# Fitting a nanobody to the toxin RelE

The bacterial addiction module toxin RelE poses a mixed chemical problem. At this site, nonpolar side chains on its strands lie among charged residues and exposed backbone groups. A binder has to cover the greasy surface while leaving the polar groups with partners, whether its own atoms or water.

Target sequence: MKYEIITTNAFKKGLKTAKKRGKDLQKLTGIVETLAQDKQLSAKHKDHALTGNYANTRECHIEPDWLLIYERIEDQLVLILLNTGSHSDLF

Starting nanobody (VHH): DVQLVESGGGLVQAGGSLRLSCAASGFPLSRYVMYWGRQAPGKGREWVSDITLSARYIYYASSVKGRFTISRDNAKNTLYLQMNNLKPEDTALYYCVKQGGWYRPDDEVWGQGTQVTVSS

Co-folded model of the target and the binder:
Amino acid sequence: MKYEIITTNAFKKGLKTAKKRGKDLQKLTGIVETLAQDKQLSAKHKDHALTGNYANTRECHIEPDWLLIYERIEDQLVLILLNTGSHSDLF
Amino acid sequence: DVQLVESGGGLVQAGGSLRLSCAASGFPLSRYVMYWGRQAPGKGREWVSDITLSARYIYYASSVKGRFTISRDNAKNTLYLQMNNLKPEDTALYYCVKQGGWYRPDDEVWGQGTQVTVSS
Repeated sequence: MKYEIITTNAFKKGLKTAKKRGKDLQKLTGIVETLAQDKQLSAKHKDHALTGNYANTRECHIEPDWLLIYERIEDQLVLILLNTGSHSDLF
Repeated sequence: DVQLVESGGGLVQAGGSLRLSCAASGFPLSRYVMYWGRQAPGKGREWVSDITLSARYIYYASSVKGRFTISRDNAKNTLYLQMNNLKPEDTALYYCVKQGGWYRPDDEVWGQGTQVTVSS
């Protein structure tokens, strides 16, 4: 992996909620590993930069209403998983 | 040797303030998400607050939001927790934690903690 993967407690809580909702966590794992290898996600995941208060963070769709919020720190080679959940959970 | 040493705890009256410090050694604080946890007598461990590498994202447990402030000084390799308007229910052993990695979740490092006691 090019990037070391790091989580926050907010992400861990969002992951637990997703598991409780019956979400397929392998979809999340696949996306995280793709990002950690510095590979491009397919277009269906709608990976894009956030603006405003979320500058330097990115959002992608694991499913249409299941989001991953993350940040890559290039000079430290770190991928931070900041949060995950539905649009309603996160915004 | 990775070590976390907490200090700044003590006995304080309700409504008072304390500032906790966590001195990190053996690793650069700047590369990790750090957090504060606490454990009250007879209760399970409660997460309190975390802070990202650049301090851009900070999250608080609802029980402390608005009263506690986490911060980091990467040049001094030190994590802080400012605790204001303390309540008796804040009485706990407070410890700082270096988060483990995605593939190595057991790579978390815990300090031994600093006791905070809030009297009514």

Numbering runs sequentially along each chain and follows no antibody scheme. Every edit is to the binder, whose binding loops are CDR1, CDR2 and CDR3. All structures and binding outcomes here are computational estimates, and none has been measured.

At the start, binder V33 rests on target I6 and T8, and binder W102 lies among target I5, F11, T29, V32 and L81, pairing its backbone with that of I5. Each candidate is made from the running best, initially this design, and compared with it.

## CDR2 side chains and the CDR3 contact patch

Candidate 1. Binder R56, in CDR2, forms a salt bridge with target E71 and a hydrogen bond to the backbone of target A55. Assume R56F is introduced. Is binding predicted to drop?

Result: No, it is predicted to stay level, and the edit is not kept. F56 finds no lasting partner, while binder T52 gains contact with target I80. The arginine's bonds may barely repay the cost of displacing water.

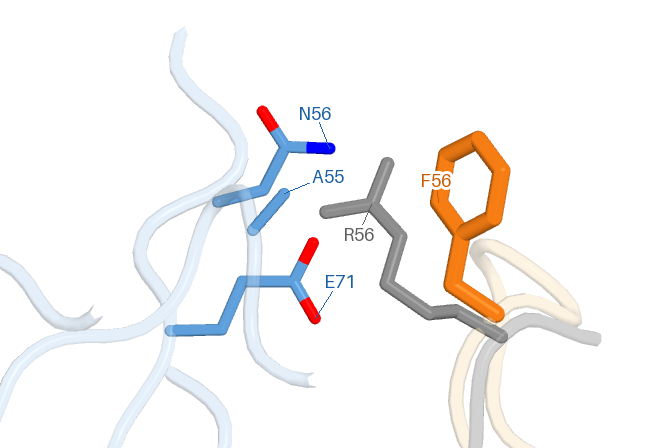
R56F beside target A55, N56 and E71, with the old side chain gray, the new one orange and target residues blue. These views use one predicted model apiece and draw its polar contacts as dashes; a bond that most other predictions lack is treated as absent in the text.

Candidate 2. Binder Y59, in CDR2, has no consistent target contact. Does Y59M make a better predicted binder?

Result: No, it is about the same, so Y59 stays. M59 grazes target A10 and N83, and binder Q99 settles against target T7, probably burying too little surface to matter.

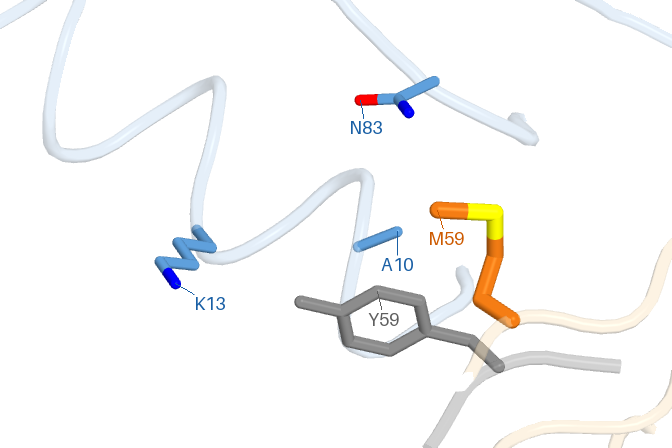
Y59M with target A10, K13 and N83.

Candidate 3. In CDR1, Y32 brushes target E4 and I6. In CDR3, Q99 hydrogen-bonds to target T7 and G101 skims target I5. Does the Y32H, Q99L, G101L variant have less predicted affinity than the running best?

Result: Yes, it has less and is set aside. It cannot be placed reliably on the target. Leucine cannot supply the glutamine's hydrogen bond, which may contribute, but no single edit can be blamed.

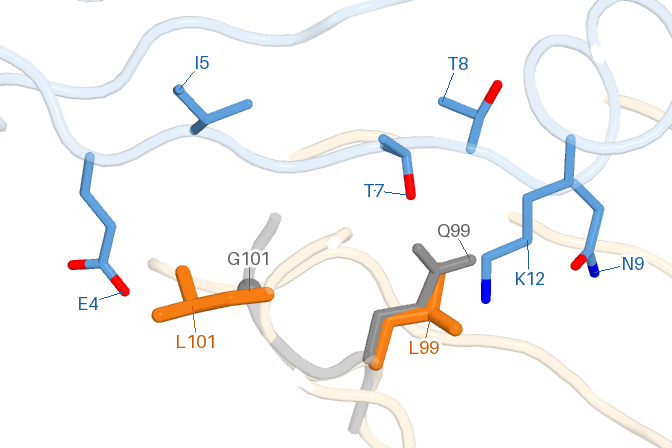
Q99L and G101L with target E4, I5, T7 and K12.

Candidate 4. Suppose R56Q replaces the CDR2 arginine that bonds to target A55 and E71. Is binding expected to weaken?

Result: No, it is expected to hold steady, and R56 stays. Q56 lightly meets target N53, Y54 and A55. Binder R31 gains a hydrogen bond to target Q76, and binder D50 rests against target N9. As with phenylalanine, the salt bridge appears dispensable.

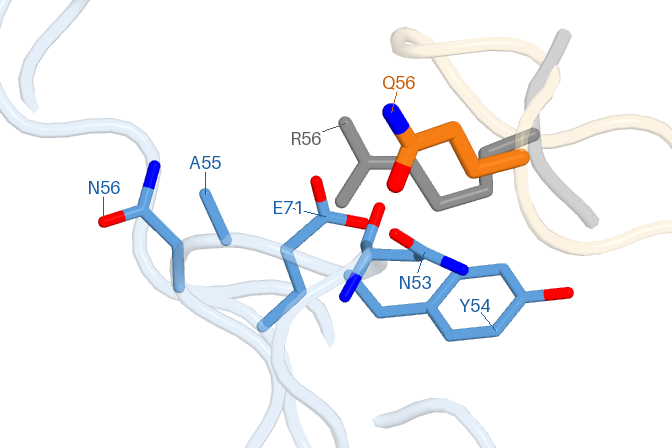
R56Q with target N53, Y54, A55 and E71.

Candidate 5. S30 in CDR1 just reaches target Q76. In CDR3, Q99 bonds to target T7, while Y103 lies against target M1, I5 and E33 and hydrogen-bonds to that glutamate. Do S30R, Q99E and Y103R improve predicted binding?

Result: No, they worsen it and are dropped. The modelled arrangement is too uncertain to give contacts. The added charges or the lost ring could be responsible.

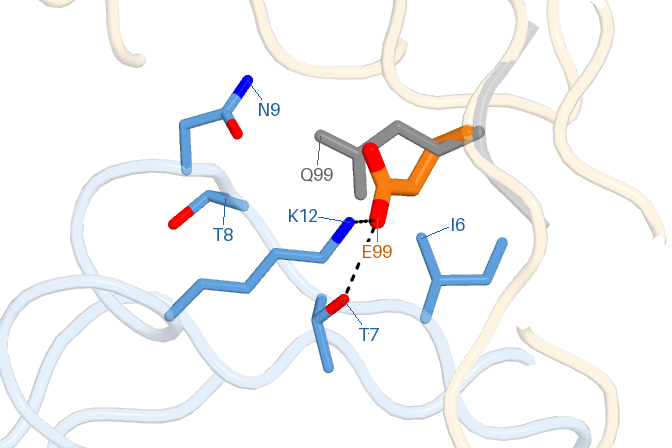
Q99E with target I6, T7, T8, N9 and K12.

Candidate 6. Y35 in CDR1 grazes target N9, L53 in CDR2 leans on target I80, and binder Y103 meets target M1, I5 and E33. Is the Y35P, L53I, Y103F variant predicted to retain less affinity?

Result: Yes, it is predicted to retain less, and the running best stands. No dependable structure of the complex emerges. Proline might disturb the binder's strand, but its effect is mixed with the other edits.

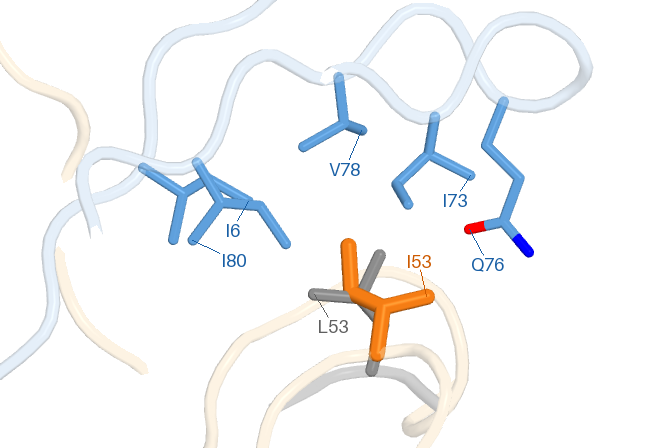
L53I with target I6, I73, V78 and I80.

Candidate 7. Assume Y59R puts a charge where the CDR2 tyrosine has no regular partner. Is binding predicted to fall?

Result: No, the prediction is level, and the edit is not adopted. The binder shifts, with R59 lying on target I6 and hydrogen-bonding to the backbone of target T7. Binder L53 and S54 gain hydrogen bonds to target E4, but binder W47 and D50 lose their hold on target N9, and binder Y103 leaves target I5. Gains and losses plausibly cancel.

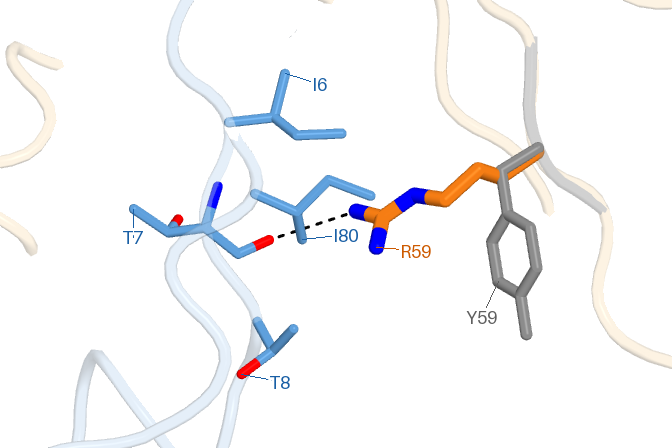
Y59R with target I6, T7, T8 and I80, the old binder overlaid on the new pose.

Candidate 8. Binder Y103 covers target M1, I5 and E33, hydrogen-bonding to E33. Does Y103F alone, which removes only the hydroxyl, make a better predicted binder?

Result: No, a worse one, so tyrosine stays. The variant's placement is uncertain. A ring beside the target glutamate may need a hydroxyl to satisfy the carboxylate. This edit could also account for candidate 6.

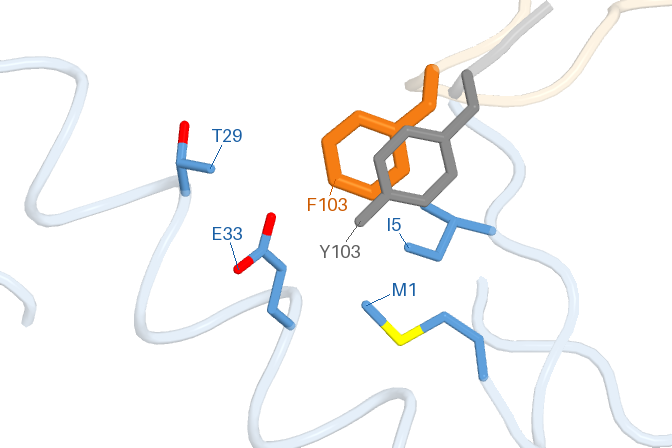
Y103F with target M1, I5, T29 and E33.

## The loops across the target's strands

Candidate 9. In CDR2, L53 contacts target I80 and S54 has no stable partner. Binder Y57 rests on target Y54 and L82 and hydrogen-bonds to target T57. Does the L53P, S54R, Y57W variant have less predicted affinity?

Result: No, it has more, and becomes the running best with all three edits. P53 meets target I73 as well as I80. R54 lies along target I73 and forms a salt bridge with target D75, while W57 spreads over target Y54, I69 and L82. Wider nonpolar coverage and a matched charge probably help, though the credit cannot be divided.

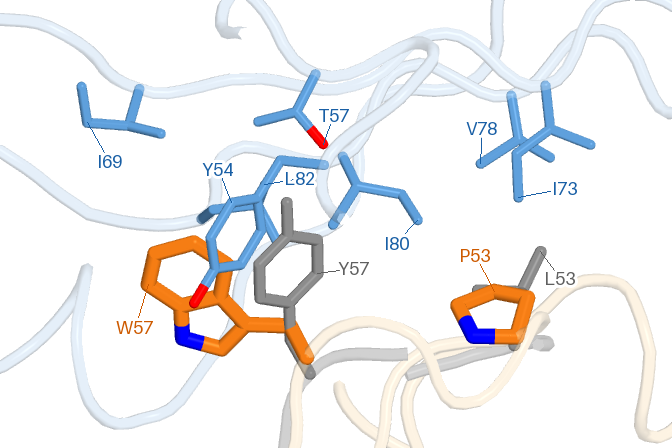
Y57W and L53P with target Y54, T57, I69, I73, I80 and L82.

Candidate 10. G100, in CDR3, only skims target T7. If G100H is introduced, is binding predicted to drop?

Result: No, it is predicted to stay level, and glycine remains. H100 brushes target I6, binder T52 gains target I80, and binder W102 loses target V32. The ring seems to find little to grip.

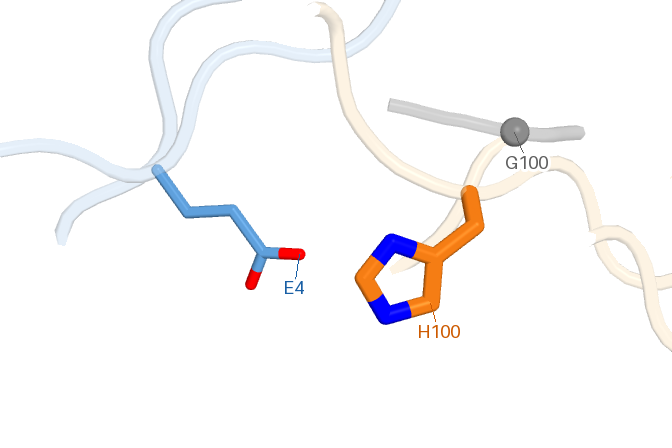
G100H with target E4.

Candidate 11. In the running best, Y32 of CDR1 lies against target E4. Does Y32I improve predicted binding?

Result: No, it makes little difference and is not kept. I32 just reaches target I6, while binder W102 trades target T29 for T7. The tyrosine's contact appears to contribute little.

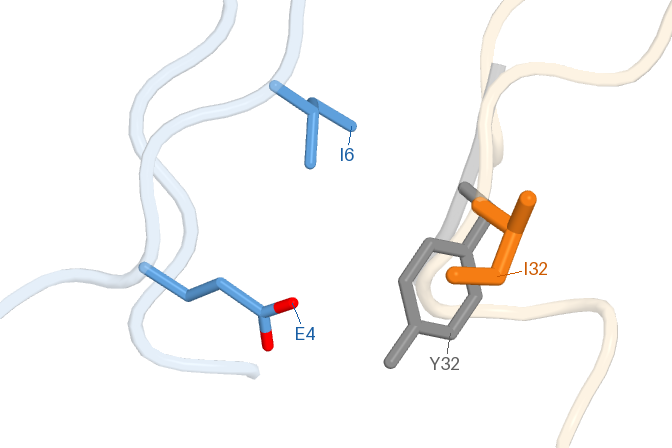
Y32I with target E4 and I6.

Candidate 12. Y32F keeps the ring that meets target E4 but removes its hydroxyl. Is this variant expected to retain less affinity?

Result: No, about the same, and Y32 stays. F32 makes glancing contact with target E4 and I6, binder T52 gains target I80, and binder W102 loses target T29. Neither ring nor hydroxyl seems essential here.

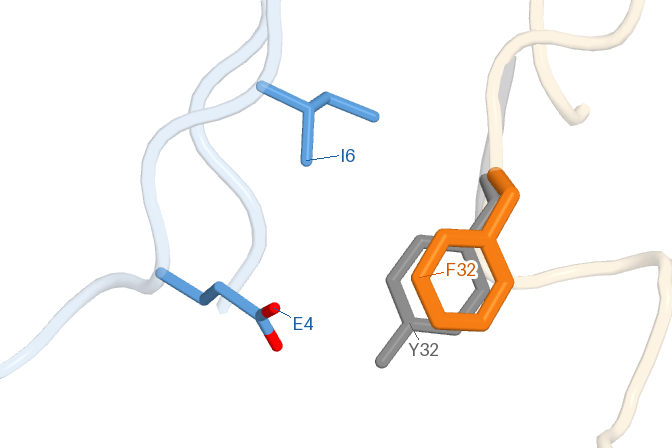
Y32F with target E4 and I6.

Candidate 13. P53, in CDR2, nestles against target I73 and I80. Assume P53F is introduced. Is binding predicted to weaken?

Result: Yes, it is predicted to weaken, so proline stays. No trustworthy contacts can be read. Phenylalanine may be too bulky where leucine and proline fit, or the loop may miss proline's rigidity.

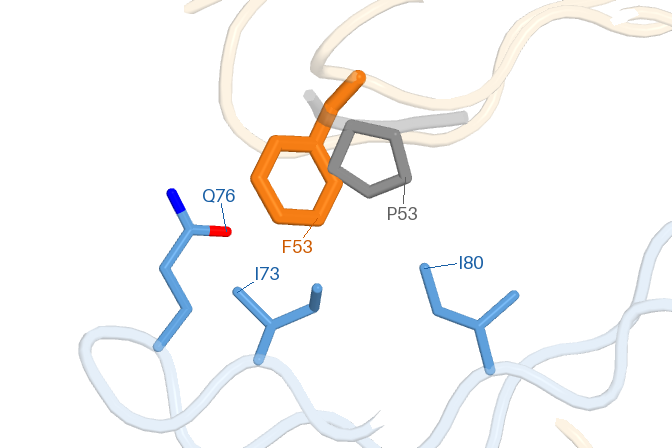
P53F with target I73, Q76 and I80.

Candidate 14. V33, in CDR1, sits on target I6 and T8. Does V33F make a better predicted binder?

Result: No, a far worse one, and it is discarded. Its position on the target is unresolved. A rigid aromatic ring probably overfills the space over the target strand.

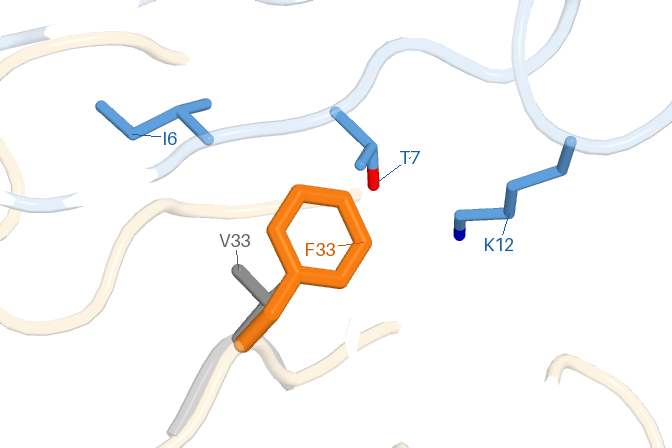
V33F with target I6, T7 and K12, the old binder overlaid on the new pose.

Candidate 15. R31, in CDR1, forms a salt bridge with target E4, lies along target Q76 and V78, and hydrogen-bonds to the Q76 backbone. Does R31W leave less predicted affinity?

Result: No, about as much, and R31 remains. W31 keeps only contact with target Q76. Binder D50 gains packing with target T8 and N9 and a bond to the backbone of target A10. Binder R54 loses target I73, and binder W102 loses target T29 and V32. These scattered changes may offset one another.

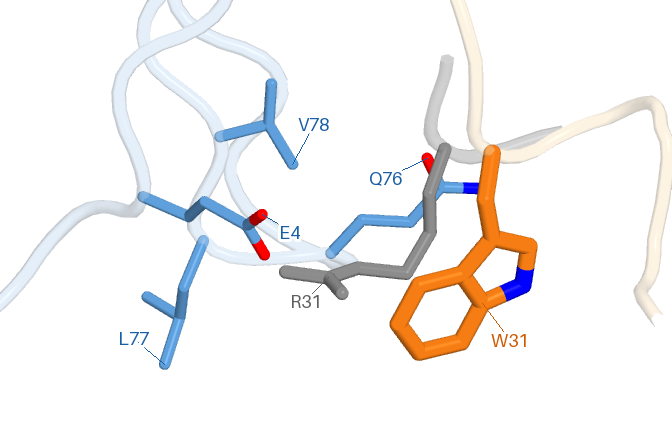
R31W with target E4, Q76, L77 and V78.

## CDR1 and CDR3 along the target's first strand

Candidate 16. Y35, in CDR1, has only a faint contact with target N9. Suppose Y35H is made. Is binding expected to drop?

Result: No, it is expected to hold level, and the edit is left behind. H35 has no persistent partner, and binder Q99 loses its hydrogen bond to the backbone of target T7. Neither contact appears decisive.

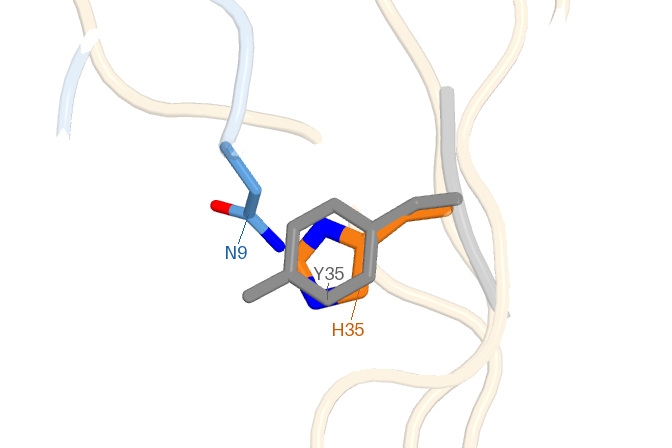
Y35H with target N9.

Candidate 17. In CDR3, Q99 bonds to the backbone of target T7, and G100 grazes the same residue. Binder Y103 rests on target I5 and hydrogen-bonds to target E33. Do Q99E, G100A and Y103G improve predicted binding?

Result: No, it is essentially unchanged, and none is kept. E99 hydrogen-bonds to target T7 and forms a salt bridge with target K12, while A100 and G103 lack lasting contacts. Binder R56 gains a bond to the backbone of target N53. The new bonds may offset the missing tyrosine. Unlike phenylalanine, glycine may also leave target E33 open to water.

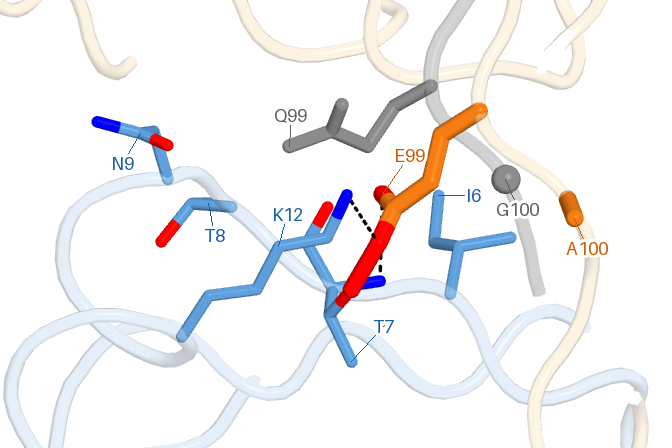
Q99E and G100A with target I6, T7, T8, N9 and K12.

Candidate 18. V33L lengthens the CDR1 side chain lying on target I6 and T8. Does this variant have less predicted affinity than the running best?

Result: No, it has far more and becomes the running best. L33 meets the same target residues. Binder S30 gains a backbone hydrogen bond with target Q76, binder T52 contacts target I80, and binder W57 hydrogen-bonds to target E71. Meanwhile, binder W102 loses target T29 and its backbone pairing with target I5, and binder E108 loses its salt bridge to target K12.

These exchanges alone do not explain so large a gain. Flexible leucine probably fills space that valine leaves open and phenylalanine cannot fit.

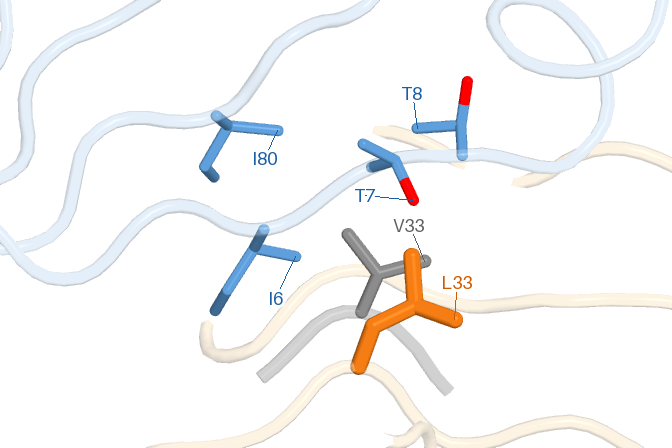
V33L with target I6, T7, T8 and I80.

Candidate 19. G101, in CDR3, now has no consistent target contact. Assume G101F is introduced. Is binding predicted to drop?

Result: No, it is predicted to rise, and the edit is kept. F101 lies across target E4 and I6. Binder W102 regains its backbone pairing with target I5, binder Y103 presses against target E33, and binder R104 forms a salt bridge with target E4. The ring probably covers exposed strand surface and steadies the loop. G101L came with other edits in candidate 3, so leucine's own effect is unknown.

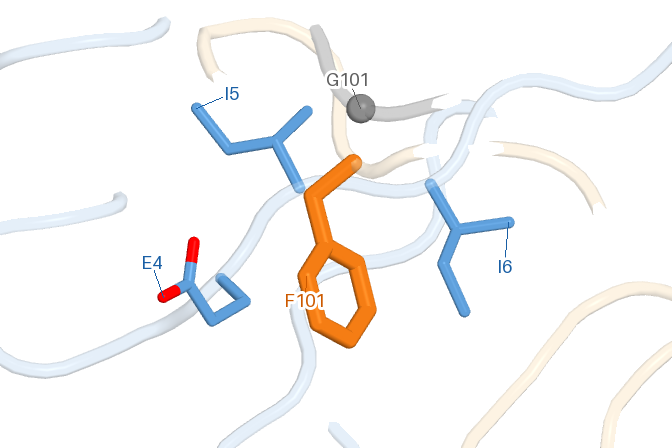
G101F with target E4, I5 and I6.

## The whole interface

The overall best is candidate 19, which carries V33L, L53P, S54R, Y57W and G101F. It is predicted to bind far better than the start, and its interface is modelled with confidence.

Final sequence: DVQLVESGGGLVQAGGSLRLSCAASGFPLSRYLMYWGRQAPGKGREWVSDITPRARWIYYASSVKGRFTISRDNAKNTLYLQMNNLKPEDTALYYCVKQGFWYRPDDEVWGQGTQVTVSS

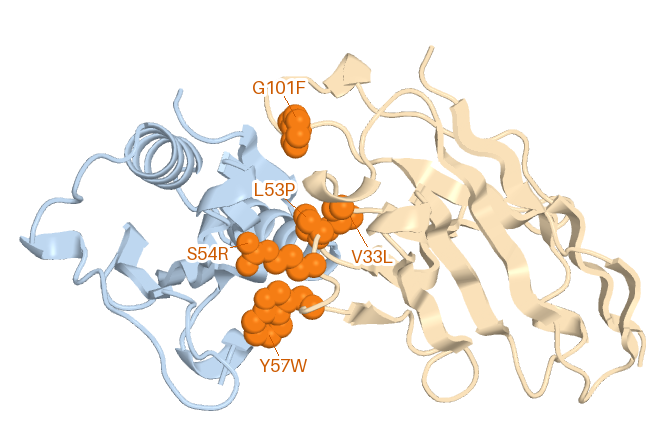
The final complex, with the target pale blue, the binder pale orange and side chains that differ from the start as orange spheres.

The predictions favor closely fitted nonpolar cover over target I6, with leucine at binder position 33 and phenylalanine at 101. In CDR2 they favor, as a set, compact P53 against target I73, positive R54 beside target D75 and a broad W57 ring over target Y54 and L82.

In CDR3, W102 joins backbone pairing with packing against target I5, V32 and L81, although it is never edited and its importance is inferred. If binder position 103 carries a ring, the predictions prefer one with a hydroxyl for target E33.

Binder positions 31, 32, 35, 56, 59 and 100 accept the single edits tried without clear predicted gain. The predictions argue against phenylalanine at binder positions 33, 53 and 103. The same ring helps at 101, which suggests adding bulk only where there is room for it and where nearby polar groups keep their partners.